Substitutions in an antibody against a Methanomassiliicoccales protein

Target, the pathogenicity locus protein from Methanomassiliicoccales, possibly one domain of it: MGEQEEVVAELMKLPSVSEKCCIGMYLLGIRSIDDLKGKEPDDLYAALQQRKDFYAEPCMHKMLKIAVGMAEKGIVRK

Starting antibody Fv: VH: QVQLVQSGAEVKKPGSSVKVSCKASGGAPNTYLNSWVRQAPGQGLEWMGGILPILDFTNYAQKFQGRVTITADESTSTAYMELSSLRSEDTAVYYCARRSLSDLEENFWGQGTLVTVSS VL: DIQMTQSPSSLSASVGDRVTITCRASQSVSNQLNWYQQKPGKAPKLLIYAASSLASGVPSRFSGSGSGTDFTLTISSLQPEDFATYYCQQFDNFPWTFGQGTKVEIK

In silico complex, binder last:
Amino acid sequence: MGEQEEVVAELMKLPSVSEKCCIGMYLLGIRSIDDLKGKEPDDLYAALQQRKDFYAEPCMHKMLKIAVGMAEKGIVRK
Amino acid sequence: QVQLVQSGAEVKKPGSSVKVSCKASGGAPNTYLNSWVRQAPGQGLEWMGGILPILDFTNYAQKFQGRVTITADESTSTAYMELSSLRSEDTAVYYCARRSLSDLEENFWGQGTLVTVSS
Amino acid sequence: DIQMTQSPSSLSASVGDRVTITCRASQSVSNQLNWYQQKPGKAPKLLIYAASSLASGVPSRFSGSGSGTDFTLTISSLQPEDFATYYCQQFDNFPWTFGQGTKVEIK
Repeated sequence: MGEQEEVVAELMKLPSVSEKCCIGMYLLGIRSIDDLKGKEPDDLYAALQQRKDFYAEPCMHKMLKIAVGMAEKGIVRK
Repeated sequence: QVQLVQSGAEVKKPGSSVKVSCKASGGAPNTYLNSWVRQAPGQGLEWMGGILPILDFTNYAQKFQGRVTITADESTSTAYMELSSLRSEDTAVYYCARRSLSDLEENFWGQGTLVTVSS
Repeated sequence: DIQMTQSPSSLSASVGDRVTITCRASQSVSNQLNWYQQKPGKAPKLLIYAASSLASGVPSRFSGSGSGTDFTLTISSLQPEDFATYYCQQFDNFPWTFGQGTKVEIK
């Protein structure tokens, strides 16, 4: 099992965040839910938009806001 | 255990607005997504939008963007949906629904509010 | 927006029959799918959450399966109280979306 698959599985514990969005976060260097704390969702989305190897869906902007917020509040899926 | 009680039926004229309330008994954690779903007569369920108060997050289905406003008052455990510029095709039963994003089994619905738009 | 397509739109079956309803998403929603039952004049009731988990108080004749794009709700032995309309709903991506519904009628 590769590092990307393990990290994506961990990130998917965040509520209302798609697998594609979690892959995007991994590509940006996010390796844990804790890594999201203090990040700016607008900056994360802009970084995804700059990538040529990833399609940043418009809905992912909202997902990144939720992901950062939930990480900071410690809210994960049961 | 959680009961969602909605405001009563309304009859509205085209071009006006309606604001439906949804009060939770037994607590209304700001960690629930508060959604509004409507159902026109004989039709299916249509998600309109929702609010997650802990993050000050709202999202609206594109069809309703610009006409719908969803708000929450945490002190009274009440969510609101306001739909403006009403048309006859907005005649529907409007449901509030609350669900936990972390405990996926927690899913509660109000009794529905009939809004009739007629000339 | 993720389109959810249910099949069939309606069906008639006898008490005791096995009933199968399918739901297809226009893109993967992983396991983030609910099934609801709605009887005339009532709010929807959660039956299955997270594709396959049975909600509390729901009879064990109801089951859900699938992940990704293809999902199935099964009623193993249809009872008279099961006539209703059934909806799938994804919660993977905003806006949340429902399937168009499947009406189950008892012969």

The site includes a helical face running from Cys59 to Lys73, the stretch from Met12 to Lys20, and the tail from Ile75 to Lys78. Antibody residues carry H: (heavy) or L: (light) and are numbered sequentially along each chain; target residues have no prefix. No binder here was made or tested, and all structures and binding effects are predictions. Each variant is built on and compared with the reference, the best design so far.

1. Q: What does L:Asn93Ser do in CDR-L3? A: By the model, binding is about as likely as before. Asparagine lies against Cys59 and Met63, whereas the shorter serine only grazes Met63. A new contact between L:Phe94 and Ser16 may compensate. The starting design remains the reference.

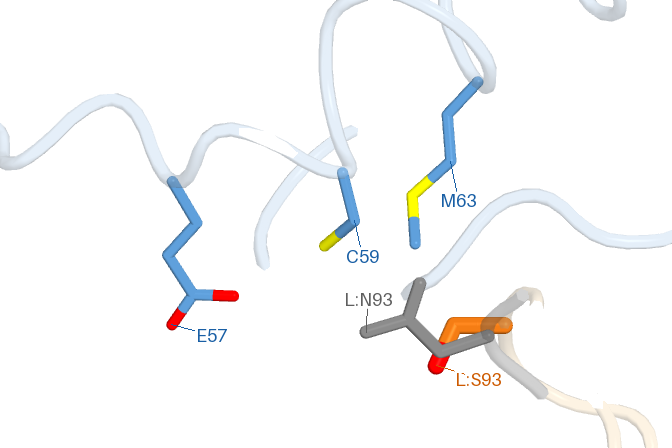
L:Asn93Ser near Glu57, Cys59 and Met63, with the old side chain gray, the new one orange and target residues blue. Each close-up shows one of several predicted models, with close polar atoms joined by dashes; the text goes by what most predictions agree on, which may be fewer bonds.

2. Q: How does H:Ser102Asn + L:Phe94Tyr fare? A: It is computed to be strongly unfavorable and is dropped. In the reference, H:Ser102 in CDR-H3 makes a backbone-to-backbone hydrogen bond with Lys78, and L:Phe94 rests on Ile66. The variant has no reliable modelled pose, so neither substitution can be singled out.

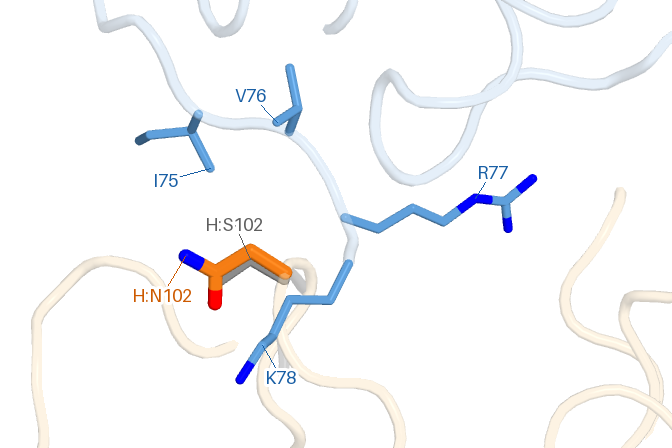
H:Ser102Asn beside Ile75, Val76, Arg77 and Lys78.

3. Q: What about H:Leu101Phe + L:Asn93Ser? A: This variant is less likely to bind, by the model, and is set aside. Its placement is uncertain. Since L:Asn93Ser alone was neutral, suspicion falls on phenylalanine, whose rigid ring may fit poorly where leucine meets Pro15.

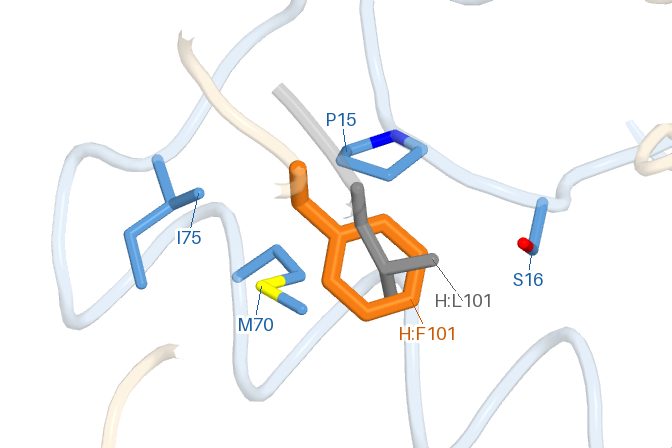
H:Leu101Phe with Pro15, Ser16, Met70 and Ile75.

4. Q: Does H:Leu101Tyr + L:Asp92Asn help? A: The model makes binding far less likely, and the reference stands. H:Leu101 normally touches Pro15 and L:Asp92 touches Ser18, but no dependable pose emerges here. Another ring at H:101 could be the problem, though this pair cannot establish that.

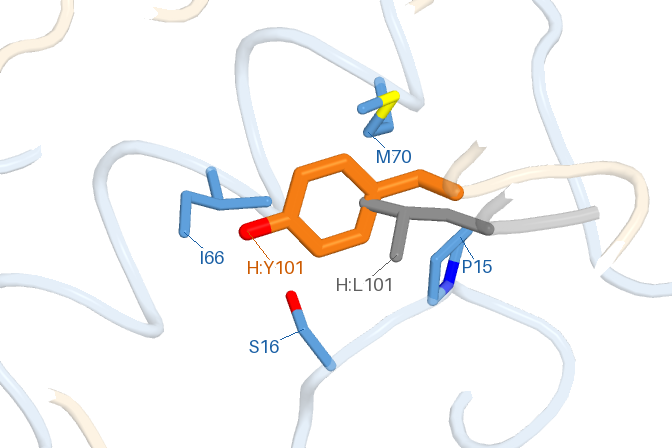
H:Leu101Tyr with Pro15, Ser16, Ile66 and Met70.

5. Q: What follows from H:Ser102Glu + L:Trp96Tyr? A: The pair is computed to be highly favorable and becomes the reference. Glutamate keeps the backbone bond to Lys78 and also reaches Ile75; its negative charge may suit this basic tail. L:Tyr96 only brushes Ser16, as tryptophan did. H:Ile54 gains Ile75 and H:Leu101 gains Met70, while H:Leu52 loses Met70 and L:Phe94 loses Ile66. The interface seems to resettle, and the credit cannot be divided.

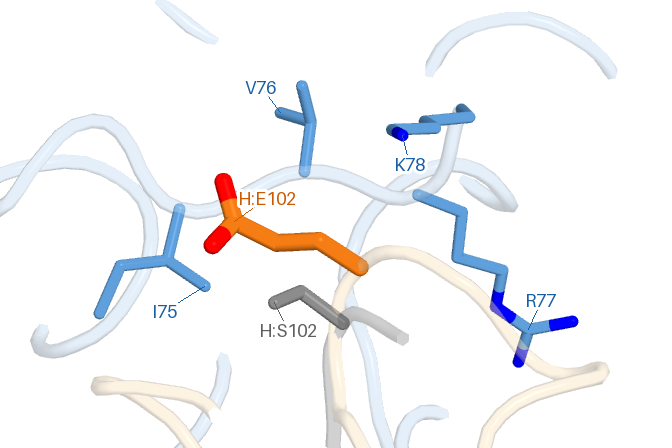
H:Ser102Glu alongside Ile75, Val76, Arg77 and Lys78.

6. Q: What is the effect of H:Thr31Asn in CDR-H1? A: Binding becomes more likely, by the model, and the substitution is carried forward. Threonine and asparagine both sit against Ile75, so the contacts do not explain the gain.

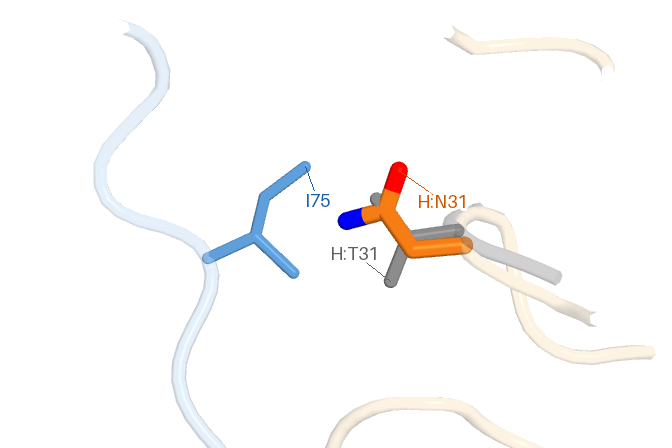
H:Thr31Asn next to Ile75.

7. Q: How does H:Asp103Tyr + L:Asp92Gln compare? A: It is computed to be very unfavorable and is discarded. H:Asp103, salt-bridged to Lys78 at the start, has no stable contact in this reference; tyrosine leans on that lysine. L:Gln92 trades aspartate's Ser18 contact and hydrogen bond to the Glu19 backbone for a bond to the Val17 backbone. L:Tyr96 gains a hydrogen bond to Ser16, but L:Ser28 loses one to Glu19. The longer glutamine may shift the light chain, although it is not tested alone.

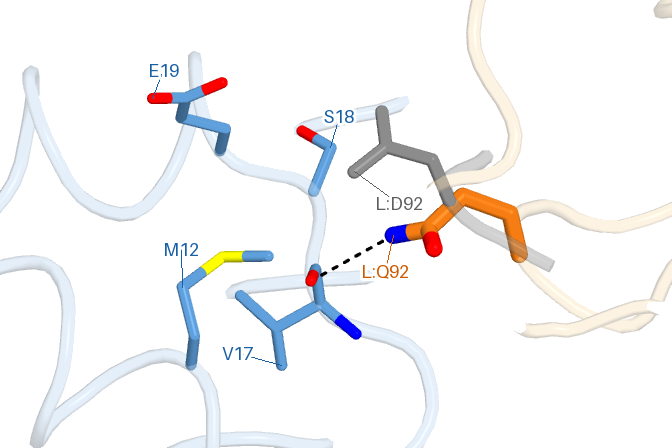
L:Asp92Gln among Met12, Val17, Ser18 and Glu19.

8. Q: What happens with L:Ser30Gly + L:Asp92Gly? A: The model finds this variant less likely to bind, so it is not kept. L:30, in CDR-L1, loses Met12. L:92 loses its bond to Glu19 and only skims Val17 and Ser18. Glycines probably leave gaps and may loosen both loops.

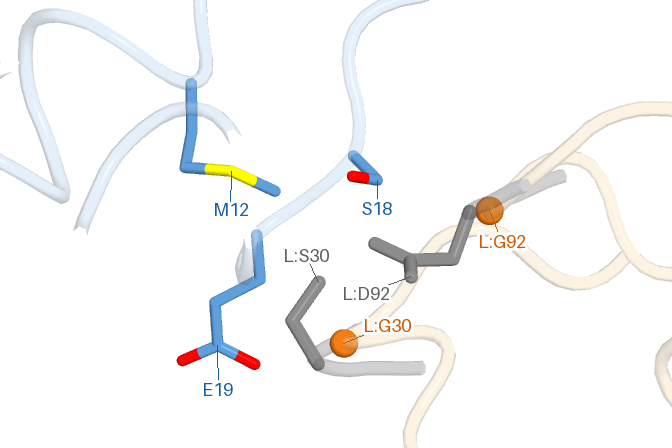
L:Ser30Gly + L:Asp92Gly near Met12, Ser18 and Glu19.

9. Q: And L:Asn93Arg + L:Phe94Leu? A: The computed effect is unfavorable, leaving the reference unchanged. Arginine keeps Met63 and forms a salt bridge with Glu57, but gives up Ser18 and approaches the likewise positive Lys20. Leucine scarcely reaches Ile66, which phenylalanine contacts in this reference. H:Asn31 also loses Ile75, H:Leu55 loses Lys73, and L:Ser28 loses Glu19. Repulsion and thinner packing plausibly outweigh the salt bridge.

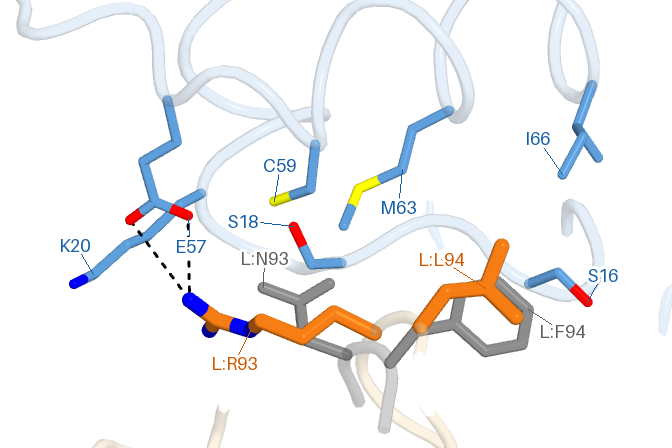
L:Asn93Arg + L:Phe94Leu with Ser18, Lys20, Glu57, Met63 and Ile66.

10. Q: What does L:Asp92Asn do alone? A: It is computed to be roughly neutral and is not adopted. Asparagine only lightly touches Ser18, Glu19 and Met63, and the hydrogen bonds from L:92 and L:Ser28 to Glu19 disappear. Neither those bonds nor the charge seems essential. This points toward H:Leu101Tyr as the trouble in variant 4, though the reference has since changed.

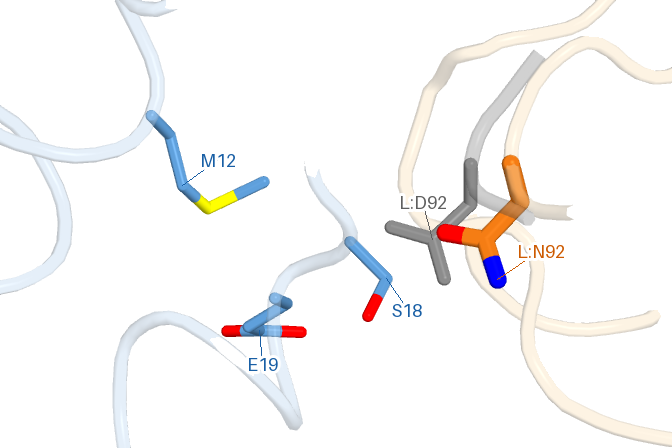
L:Asp92Asn near Met12, Ser18 and Glu19.

11. Q: How does H:Asn31Asp + L:Ala55Gly turn out? A: Binding is much less likely, by the model, and both are dropped. Aspartate retains only a faint contact with Ile75, perhaps because a charge is costly beside a hydrophobic side chain. L:55, in CDR-L2, has no lasting target contact either way, but glycine could act indirectly through loop flexibility.

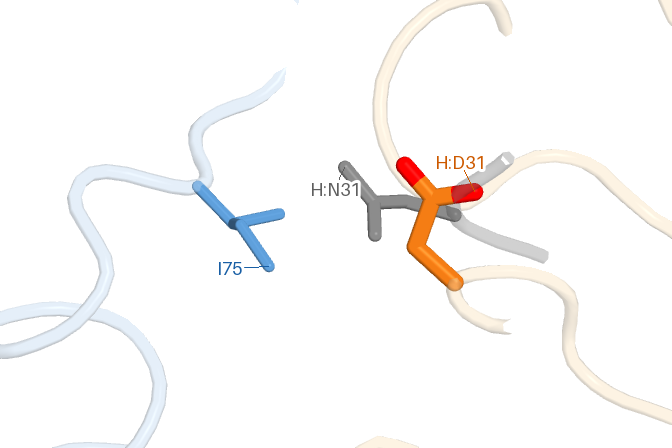
H:Asn31Asp next to Ile75.

12. Q: What comes of H:Glu102Trp? A: This substitution is computed to be strongly unfavorable, so glutamate stays. The reference touches Ile75 and bonds to the Lys78 backbone here, while the variant cannot be placed with confidence. The bulky indole may prevent the close backbone approach that serine and glutamate both allow.

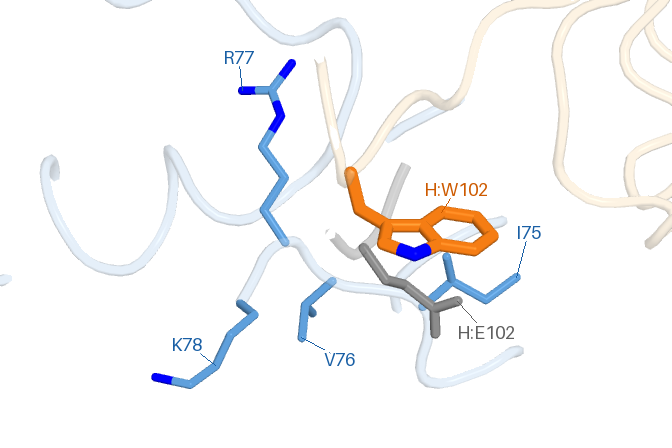
H:Glu102Trp beside Ile75, Val76, Arg77 and Lys78.

13. Q: What does L:Ser30Arg do? A: By the model, it makes the antibody far less likely to bind, and serine is retained. Arginine keeps Met12, adds Glu19 and hydrogen-bonds to the Val17 backbone. However, it brings positive charge close to Arg77, and L:Asp92 loses its bond to Glu19. Since losing that bond was tolerated in variant 10, repulsion or crowding is the likelier cause.

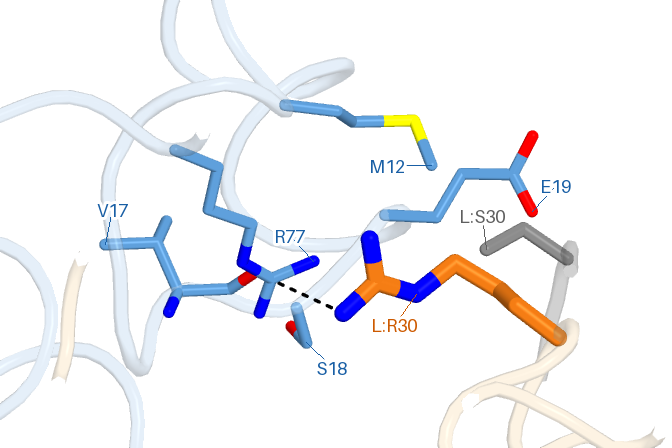
L:Ser30Arg among Met12, Val17, Ser18, Glu19 and Arg77.

14. Q: What results from H:Phe57Ile + H:Asp103Tyr? A: The combination is computed to be favorable and becomes the reference. In CDR-H2, isoleucine keeps Lys62 and Ile66 and adds Lys65, while the H:Thr58 backbone gains a hydrogen bond to Lys62. The smaller residue may let the loop settle closer. H:Tyr103 and H:Glu102 now both lie against Lys78. Neither substitution is isolated, but tyrosine is evidently tolerable, which casts further suspicion on L:Asp92Gln in variant 7.

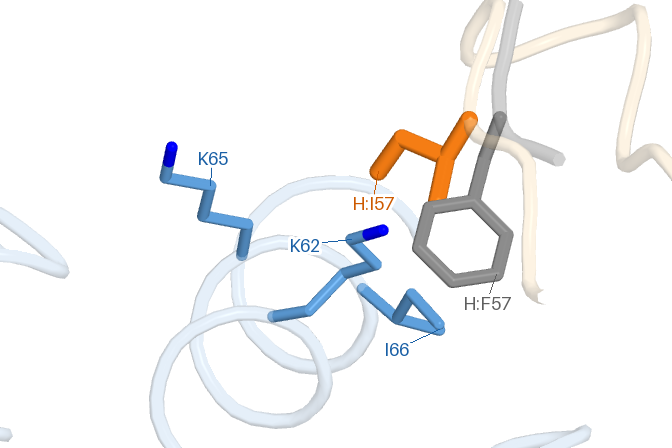
H:Phe57Ile against Lys62, Lys65 and Ile66.

15. Q: What is the outcome of H:Leu101Phe + L:Tyr96Lys? A: The model rates binding as much less likely, and the reference holds. Phenylalanine keeps Pro15 and Met70 but loses Ile75, and lysine gives up tyrosine's slight contact with Ser16. H:Leu52 also loses Met70, H:Glu102 loses Ile75, and H:Leu104 loses Arg77. The ring may displace CDR-H3, although a new charge near the heavy-light junction could also contribute.

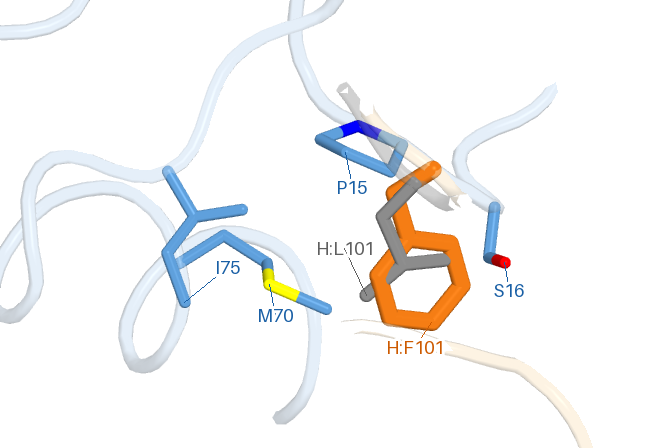
H:Leu101Phe with Pro15, Ser16, Met70 and Ile75.

The best design overall is variant 14, carrying H:Thr31Asn + H:Phe57Ile + H:Ser102Glu + H:Asp103Tyr + L:Trp96Tyr. By the model, it is far more likely to bind than the start, and its interface is confidently predicted.

Final sequence: VH: QVQLVQSGAEVKKPGSSVKVSCKASGGAPNNYLNSWVRQAPGQGLEWMGGILPILDITNYAQKFQGRVTITADESTSTAYMELSSLRSEDTAVYYCARRSLEYLEENFWGQGTLVTVSS VL: DIQMTQSPSSLSASVGDRVTITCRASQSVSNQLNWYQQKPGKAPKLLIYAASSLASGVPSRFSGSGSGTDFTLTISSLQPEDFATYYCQQFDNFPYTFGQGTKVEIK

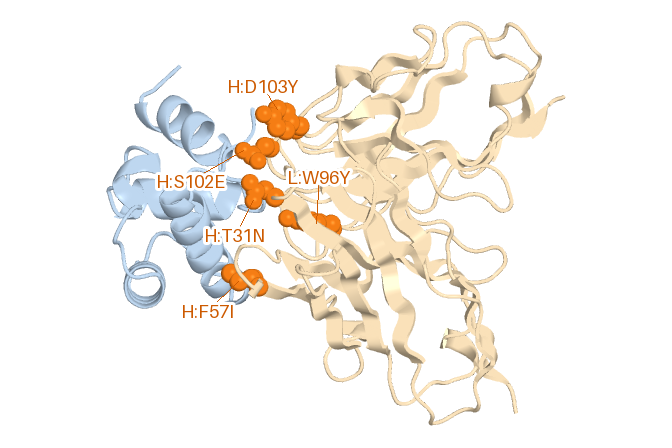
The final complex, with the target pale blue, the binder pale orange and side chains that differ from the start as orange spheres.

For this target, the predictions favor aliphatic side chains over Ile66, Met70, Ile75 and the neighboring lysines, supplied by H:Leu52, H:Ile54, H:Leu55 and H:Ile57. H:Leu101 spans Pro15, Met70 and Ile75, and every variant with a ring there fares worse. At the tail, they favor neutral asparagine at H:31 and glutamate at H:102, with its backbone bond to Lys78. H:Tyr103 flanks that lysine, while H:Leu104 and L:Gln32 meet Arg77.

On the light chain, they favor compact polar residues at L:30, L:92 and L:93, with L:Phe94 over Met63 and Ile66 and tyrosine at L:96. They weigh most clearly against tryptophan at H:102 and arginine at L:30. Paired substitutions also suggest avoiding aspartate at H:31, arginine at L:93, lysine at L:96, glutamine at L:92, and glycines at L:30 and L:92.